Nanobody design against superoxide dismutase

The target was superoxide dismutase, an enzyme that converts superoxide into oxygen and hydrogen peroxide. The site comprised a strand (I136 to S140, followed by N141), a loop carrying N118 and F119, a stretch from I57 to F65, and the nearby S147 and T148.

Target sequence: MSFELPALPYAKDALAPHISAETLEYHYGKHHQAYVTNLNNLIKGSELEGKTLEEIIRSADGGVFNNAAQVWNHTFYWHCLAPNAGGEPTGELASAINDAFGSFSAFKSAFTDAATKNFGSGWTWLVKNTDGKLAIVSTSNAGTPLSTNATPLLTVDVWEHAYYIDYRNARPAYLDHFWALVNWDFVAKNYAA

Starting nanobody: QVQLQESGGGLVQAGGSLRLSCTASGRFFSRYVMGWFRQAPGKDREFVAAINTDGGGTDNAGSVKGRFTISRDNAKNTVYLQMNSLKPEDTAVYYCAASLDTNMRDGSNIQYWGQGTQVTVSS

The predicted pose of the binder on its target:
């Protein structure tokens, strides 16, 4: 069974002016699609064709892992964003953030700092650990919390392909705009799951 | 599980060079950010350098920048620390570390530590 590029949850221009339609045309339409295509080619004719992305991520290595994890990471990332979103979390998620970080403002600063300092290409995540406590994790390249028992809640892509068209080398500017797009409803669903 | 074994430590004159190696056993070495820490007598363990999963990015402590170079060979499950222009202040036990998290400077996100190897720099 082949994997497919999932539909975006919104139009390609819906994240403007924070992330342009041109960025989505390449990031989603080329980069994300290429990971899907590469994964399908790599698993063709193997027992992995019958596995879920999560099963492949947990068992595979090398190029199979890299492409499967990037397919999963990007799908998750698109759902972390929404047009006309941002603001602050509410309810139990907000309480959990306050417990772990002191305040939403402190969390936002810590997450932004971690994403800025994530050296090289990768992702920065808010996760829920098995003890229920929240933490910030930065992964390298295709790395993903699915390699652990933690539950991913929110991510930001800090590969240059995520921001170079709109922000060039200015990762901090991209991250400032990211906060306007965070889909807190999705993050809350991940927290409750 | 991952087990880390350092080698290459020893006694060296100030101004000299030394290369440390750390070999990992277990699966999935290429998924780990690798790093080196050191601990001088009577001092806290401190970050030295880190290298991302494919070797394309590194992070170095200011005190060793320009003198130490971290590298890795994923085919050999090995990470290296090339230490040049060594100073008596570099005397310490050097520890290899593995993490799934690039944020390892304070030592809190380390999943596996090596046993350590002694480096002594004489004046």
């Amino acid at each position: 069974m082949s994997f497919e590029l999932p539909a975006l949850p919104y139009a390609k221009d819906a994240l403007a002016p924070h992330i342009s339609a041109e960025t989505l045309e390449y990031h989603y339409g080329k980069h994300h699609q290429a990971y899907v295509t590469n994964l399908n080619n790599l698993i063709k004719g193997s027992e992995l064709e019958g596995k879920t992305l999560e099963e492949i991520i947990r068992s595979a290595d090398g190029g199979v892992f890299n492409n499967a994890a990037q397919v999963w990471n990007h799908t998750f990332y698109w759902h972390c964003l929404a047009p006309n979103a941002g603001g602050e979390p509410t309810g139990e998620l907000a309480s959990a953030i306050n417990d772990a970080f002191g305040s939403f403002s402190a969390f936002k600063s810590a997450f932004t700092d971690a994403a800025t300092k994530n050296f090289g290409s990768g992702w920065t995540w808010l996760v829920k650990n098995t003890d229920g406590k929240l933490a910030i994790v930065s992964t390298s390249n295709a790395g993903t919390p699915l390699s652990t028992n933690a539950t991913p809640l929110l991510t930001v892509d800090v590969w240059e392909h995520a921001y170079y068209i709109d922000y060039r080398n200015a990762r901090p500017a991209y991250l400032d705009h990211f906060w306007a797009l965070v889909n807190w409803d999705f993050v809350a669903k991940n927290y409750a799951a | 599980q991952v087990q880390l074994q350092e080698s290459g430590g020893g006694l060296v004159q100030a101004g000299g060079s030394l290369r440390l190696s750390c070999t990992a056993s277990g699966r999935f070495f290429s998924r780990y950010v690798m790093g080196w820490f050191r601990q001088a007598p009577g001092k806290d363990r401190e970050f030295v350098a880190a290298i991302n999963t494919d070797g394309g990015g590194t992070d170095n402590a200011g005190s060793v920048k320009g003198r130490f170079t971290i590298s890795r060979d994923n085919a050999k499950n090995t990470v290296y620390l090339q230490m040049n222009s060594l100073k008596p202040e570099d005397t310490a036990v050097y520890y290899c570390a593995a993490s799934l998290d690039t944020n390892m400077r304070d030592g809190s996100n380390i999943q596996y530590w090596g046993q350590g190897t002694q480096v002594t720099v004489s004046s």

Residues are numbered sequentially along each chain, not by an antibody scheme. All structures and binding effects came from computed models, and none was measured.

At the start, the binder's CDR1 loop hydrogen-bonded to the target's I57 to D61 stretch, CDR2 met target F119, S140 and N141, and CDR3 lay along the strand. Each candidate made one or more changes to the running best and was compared with it.

1. D101F scored far above the starting design. The CDR3 aspartate had packed against target V137 and S138 and hydrogen-bonded to the S138 backbone. Phenylalanine gave up that bond but extended the packing to target T139, while binder N103 gained contacts with target I136 and V137. A broad ring probably suited this surface better than a charge that is costly to remove from water. This became the running best.

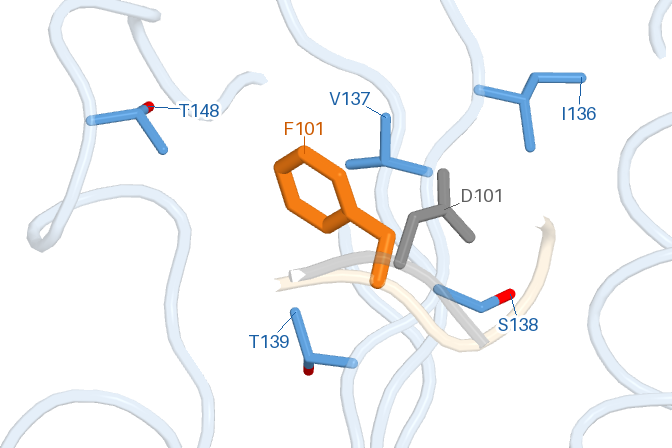
Binder D101F beside target V137, S138 and T139, with the old side chain gray, the new one orange and target residues blue. These views use one predicted model apiece and draw its polar contacts as dashes; the text goes by what most predictions agree on, which may be fewer bonds.

2. N52D, G57A and N103Q together were predicted to bind more tightly. In CDR2, position 52 eased away from target F119, and position 57 remained marginal. In CDR3, glutamine kept asparagine's backbone hydrogen bonds to target I136 and S138, and binder T102 regained packing on target N118 that candidate 1 had lost. These modest differences did not reveal which change helped. All three were carried forward in the new running best.

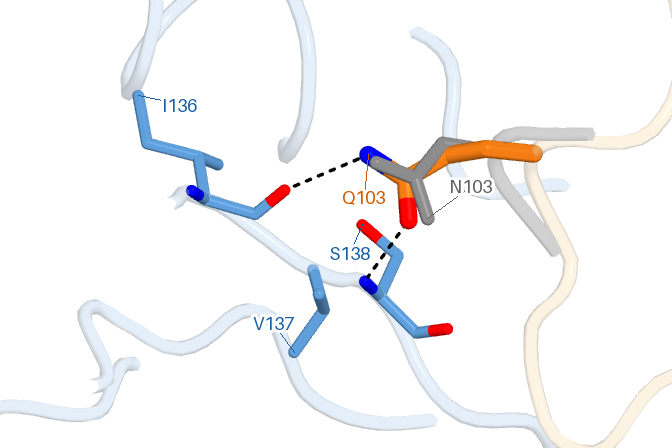
Binder N103Q beside target I136, V137 and S138.

3. S30T scored level with the running best. Both side chains offered a hydroxyl from CDR1 to target D61, so the hydrogen bond survived and the extra methyl apparently added nothing. Serine stayed.

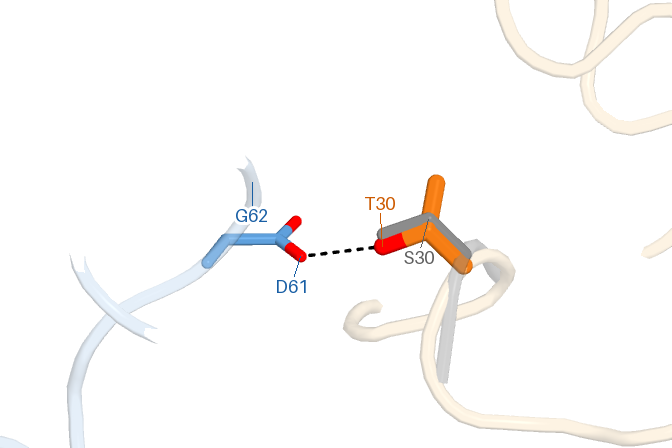
Binder S30T beside target D61 and G62.

4. F28L, R31H and L100H were predicted to be harmful as a set. In CDR1, leucine kept the packing on target D61 but lost S59, and histidine kept target A60 and F65 but lost arginine's hydrogen bond to the I57 backbone. H100 in CDR3 gained packing on target S147 and T148, which perhaps could not offset the shorter reach of CDR1.

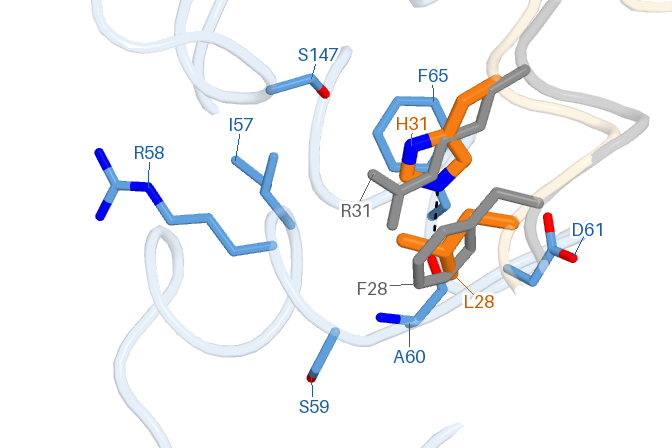
Binder R31H and F28L near target I57, S59, A60, D61 and F65.

5. T58I, D59E and Q103S scored far below the running best. The two CDR2 positions met target F119 much as before. Serine at 103, however, lost both hydrogen bonds to the target's I136 and S138 backbone and most of its packing. It was probably too short to do an amide's job, though the CDR2 changes may also have contributed.

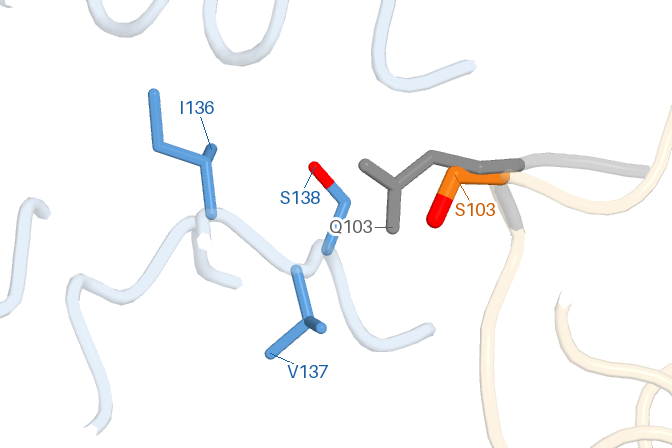
Binder Q103S beside target I136, V137 and S138.

6. With I51F, D54H and L100S, predicted binding was far weaker. Binder D54 had hydrogen-bonded to target N141, while I51 and L100 had only grazed the target. The candidate could not be placed reliably, so the cost could not be traced to particular contacts.

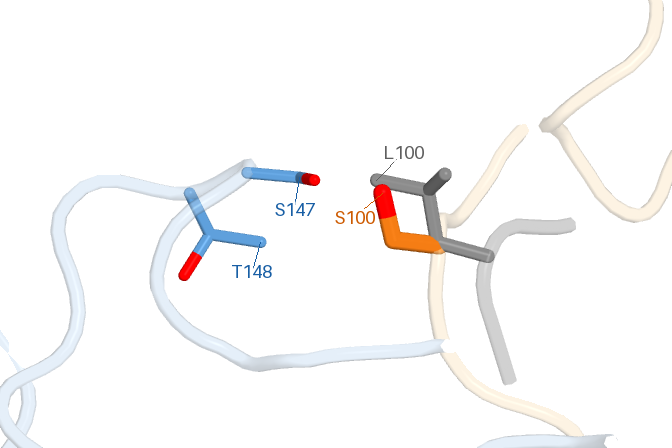
Binder L100S near target S147 and T148.

7. F28V, V33L and T58D were predicted to be very harmful. Valine lost the ring's packing on target S59, and positions 33 and 58 lost their light touch on target F119. The binder shifted, breaking R31's hydrogen bonds to target I57 and A60 and parting A50 from target F119. The damage thus reached well beyond the changed residues.

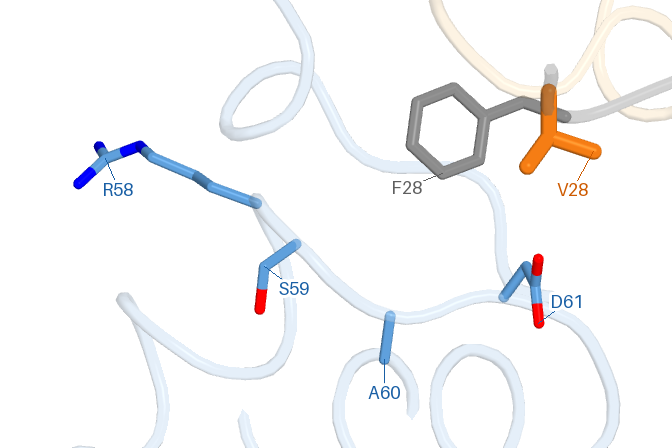
Binder F28V near target S59, A60 and D61.

8. T58H alone scored far below the running best. This CDR2 threonine had only brushed target F119, yet histidine left no dependable binding orientation. Contacts did not explain this; the threonine may have supported the loop's shape.

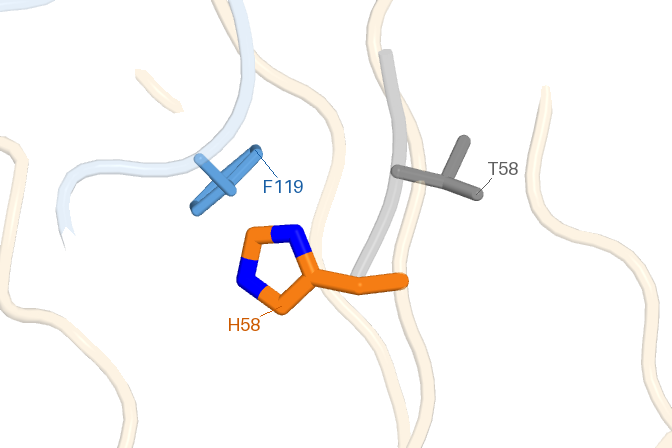
Binder T58H near target F119, with the variant laid onto the earlier design's pose.

9. F28T, R31A and D54Y were predicted to bind far more weakly. Both shortened CDR1 residues lost steady contact, giving up the packing on target S59, D61 and F65 and the bonds to the I57 and A60 backbone. Tyrosine merely packed against target N141, where aspartate had hydrogen-bonded. Any of these losses could have mattered.

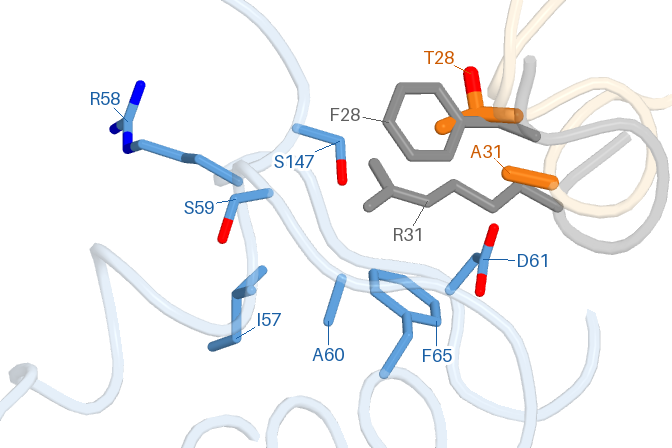
Binder R31A and F28T near target I57, S59, A60, D61 and F65.

10. R27D, R31Q and D52Y also scored far lower, and the model found no convincing placement. Both arginines had donated hydrogen bonds to the target backbone, R27 at S59 and R31 at I57 and A60. An aspartate side chain cannot normally donate, and glutamine has less reach. The bulky tyrosine in CDR2 was another possible cause.

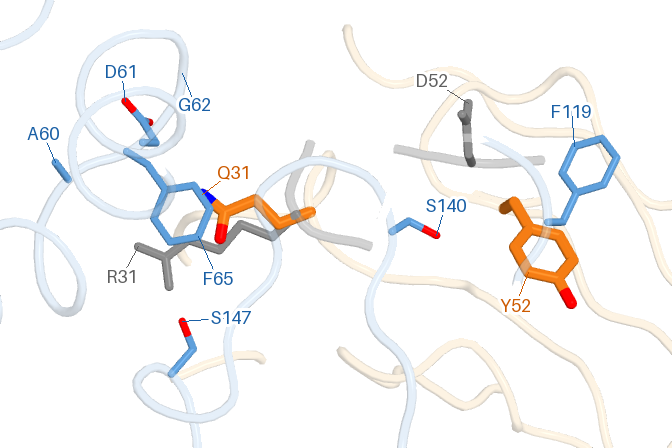
Binder R31Q and D52Y near target A60, D61, F65, F119 and S140.

11. F101D, a return to the starting residue, was predicted to be very harmful. Aspartate recovered its hydrogen bond to target S138 but lost the packing along V137 to T139, and binder Q103 lost its bonds to the strand. This suggested that the ring both covered the surface and helped position the rest of CDR3.

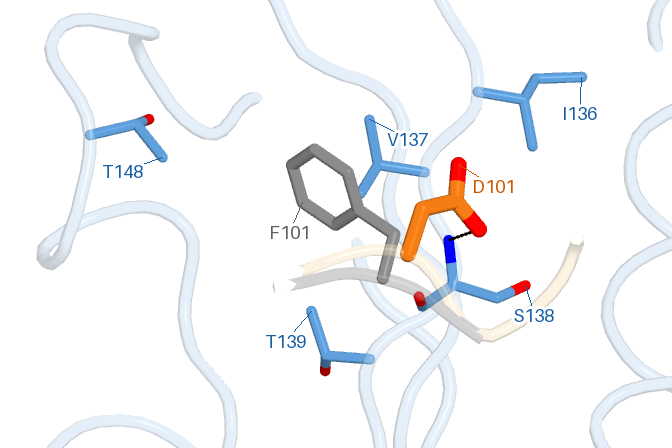
Binder F101D beside target I136, V137, S138 and T139.

12. D52Q, T58W and D59T fell far below the running best in score. None of these CDR2 positions kept steady contact, although D59 had packed on target F119. Binder A50 also left target F119, and T53 lost its backbone bond to target S140. New packing by binder F28 and L100 apparently could not compensate for a loosened CDR2.

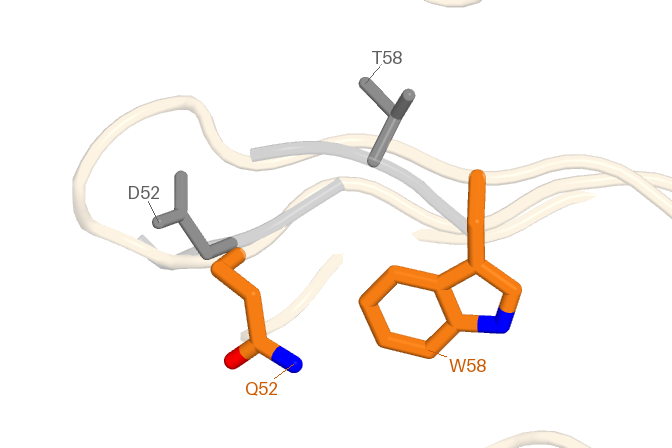
Binder D52Q and T58W, with the old binder laid onto the new pose and no target residue close enough to be drawn.

13. T53K was predicted to bind far more weakly. The CDR2 threonine had hydrogen-bonded to target N141 and, through its backbone, to S140. With lysine, no trustworthy complex emerged. A long, charged side chain probably did not fit where the loop approached the target so closely.

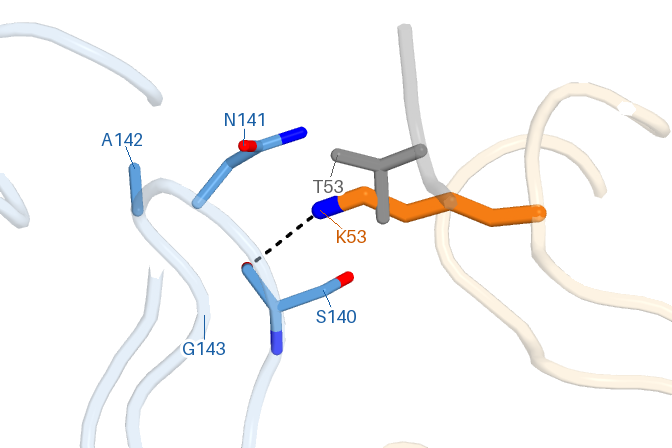
Binder T53K beside target S140, N141 and A142.

14. F101Y was predicted to be harmless, with no clear gain. Tyrosine packed on target V137, S138 and T139 just as phenylalanine had, suggesting that the ring mattered and the hydroxyl did not. Phenylalanine stayed.

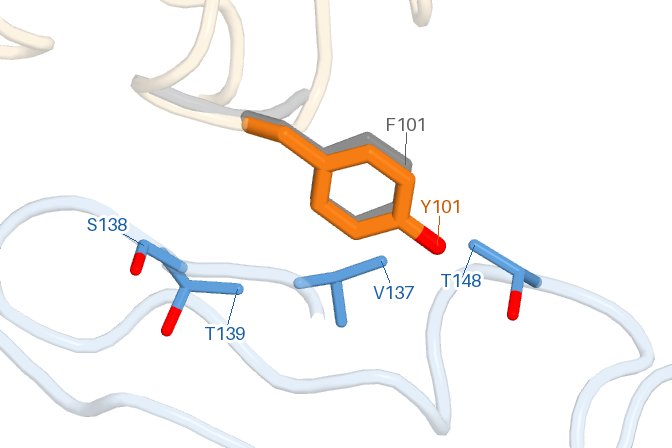
Binder F101Y beside target V137, S138 and T139.

15. D52N scored about the same as the running best. Both residues lay lightly against target F119, S140 and N141, and extra packing by binder T53 and A57 brought no clear benefit. Aspartate stayed, but this reversal suggested that candidate 2 owed its gain to G57A, N103Q or both.

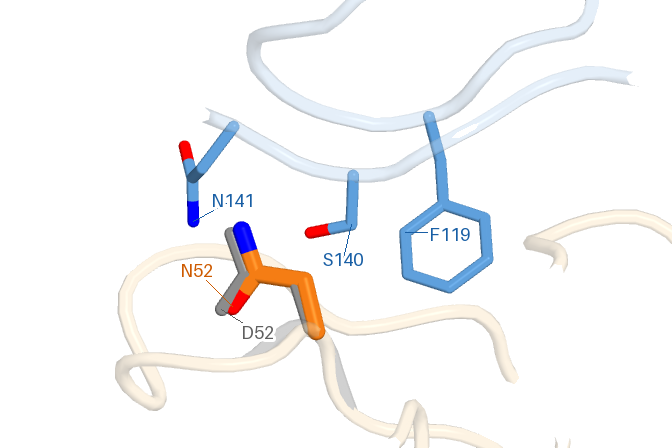
Binder D52N near target F119, S140 and N141.

16. R31G, D59E and L100F were predicted to be very harmful together. Glycine surrendered arginine's contacts with target I57, A60 and F65. Glutamate still packed on target F119, and phenylalanine gained target S147 and T148. As in candidate 4, added packing at 100 did not rescue a design lacking R31, though the arginine's share of the loss was not isolated.

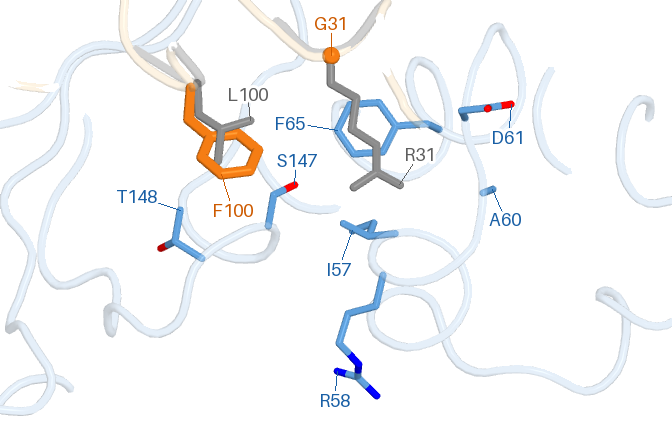
Binder R31G and L100F near target I57, A60, F65, S147 and T148.

17. D52E scored far below the running best. Aspartate had only skimmed target F119, S140 and N141, but one extra methylene left the binder without a reliable placement. Since asparagine was tolerated, and glutamine and tyrosine appeared only in much poorer candidates, size probably mattered more than charge here.

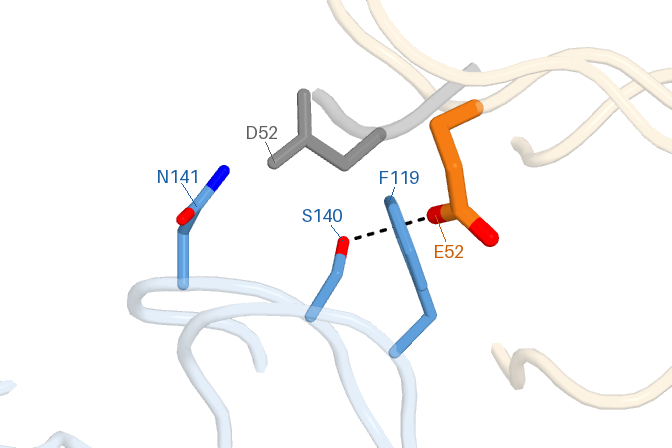
Binder D52E near target F119, S140 and N141.

18. V33L was predicted to bind more weakly. At the end of CDR1, leucine packed on target F119 and S140, which valine had scarcely reached, but binder T53 lost its backbone hydrogen bond to target S140. The larger side chain may have displaced CDR2, consistent with the shift in candidate 7.

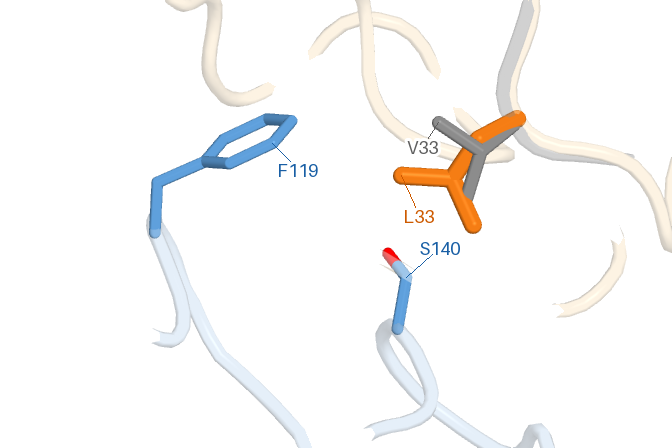
Binder V33L beside target F119 and S140.

Candidate 2 was the best overall, carrying N52D, G57A, D101F and N103Q. It scored far above the start, and its interface was predicted with confidence.

Final nanobody: QVQLQESGGGLVQAGGSLRLSCTASGRFFSRYVMGWFRQAPGKDREFVAAIDTDGGATDNAGSVKGRFTISRDNAKNTVYLQMNSLKPEDTAVYYCAASLFTQMRDGSNIQYWGQGTQVTVSS

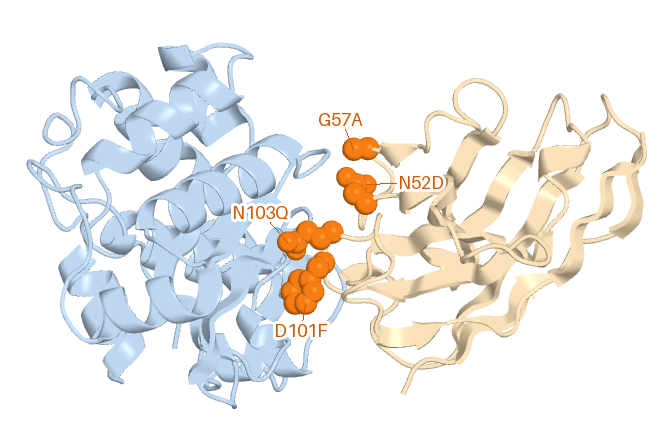
The whole final complex, with the target pale blue, the binder pale orange and side chains that differ from the start as orange spheres.

Against the target's I136 to T139 strand, the predictions favored an aromatic ring at binder position 101, either phenylalanine or tyrosine. Beside it, T102 and an amide at 103 hydrogen-bonded to the strand's backbone. In CDR2, they favored short aspartate or asparagine at 52 and threonine at 53 and 58, with D54 bonding to target N141 and A50 and D59 packing on target F119. In CDR1, they favored valine at 33 and accepted either serine or threonine at 30 for target D61. Keeping R27, F28 and R31 against the target's I57 to F65 stretch also looked preferable, although these, like D54 and D59, were changed only in combinations.

The predictions argued against aspartate at binder position 101, against larger residues at 33, 52, 53 and 58, and, less directly, against shortening 31 or 103. Extra packing did not pay when it came at the expense of hydrogen bonds elsewhere in the interface.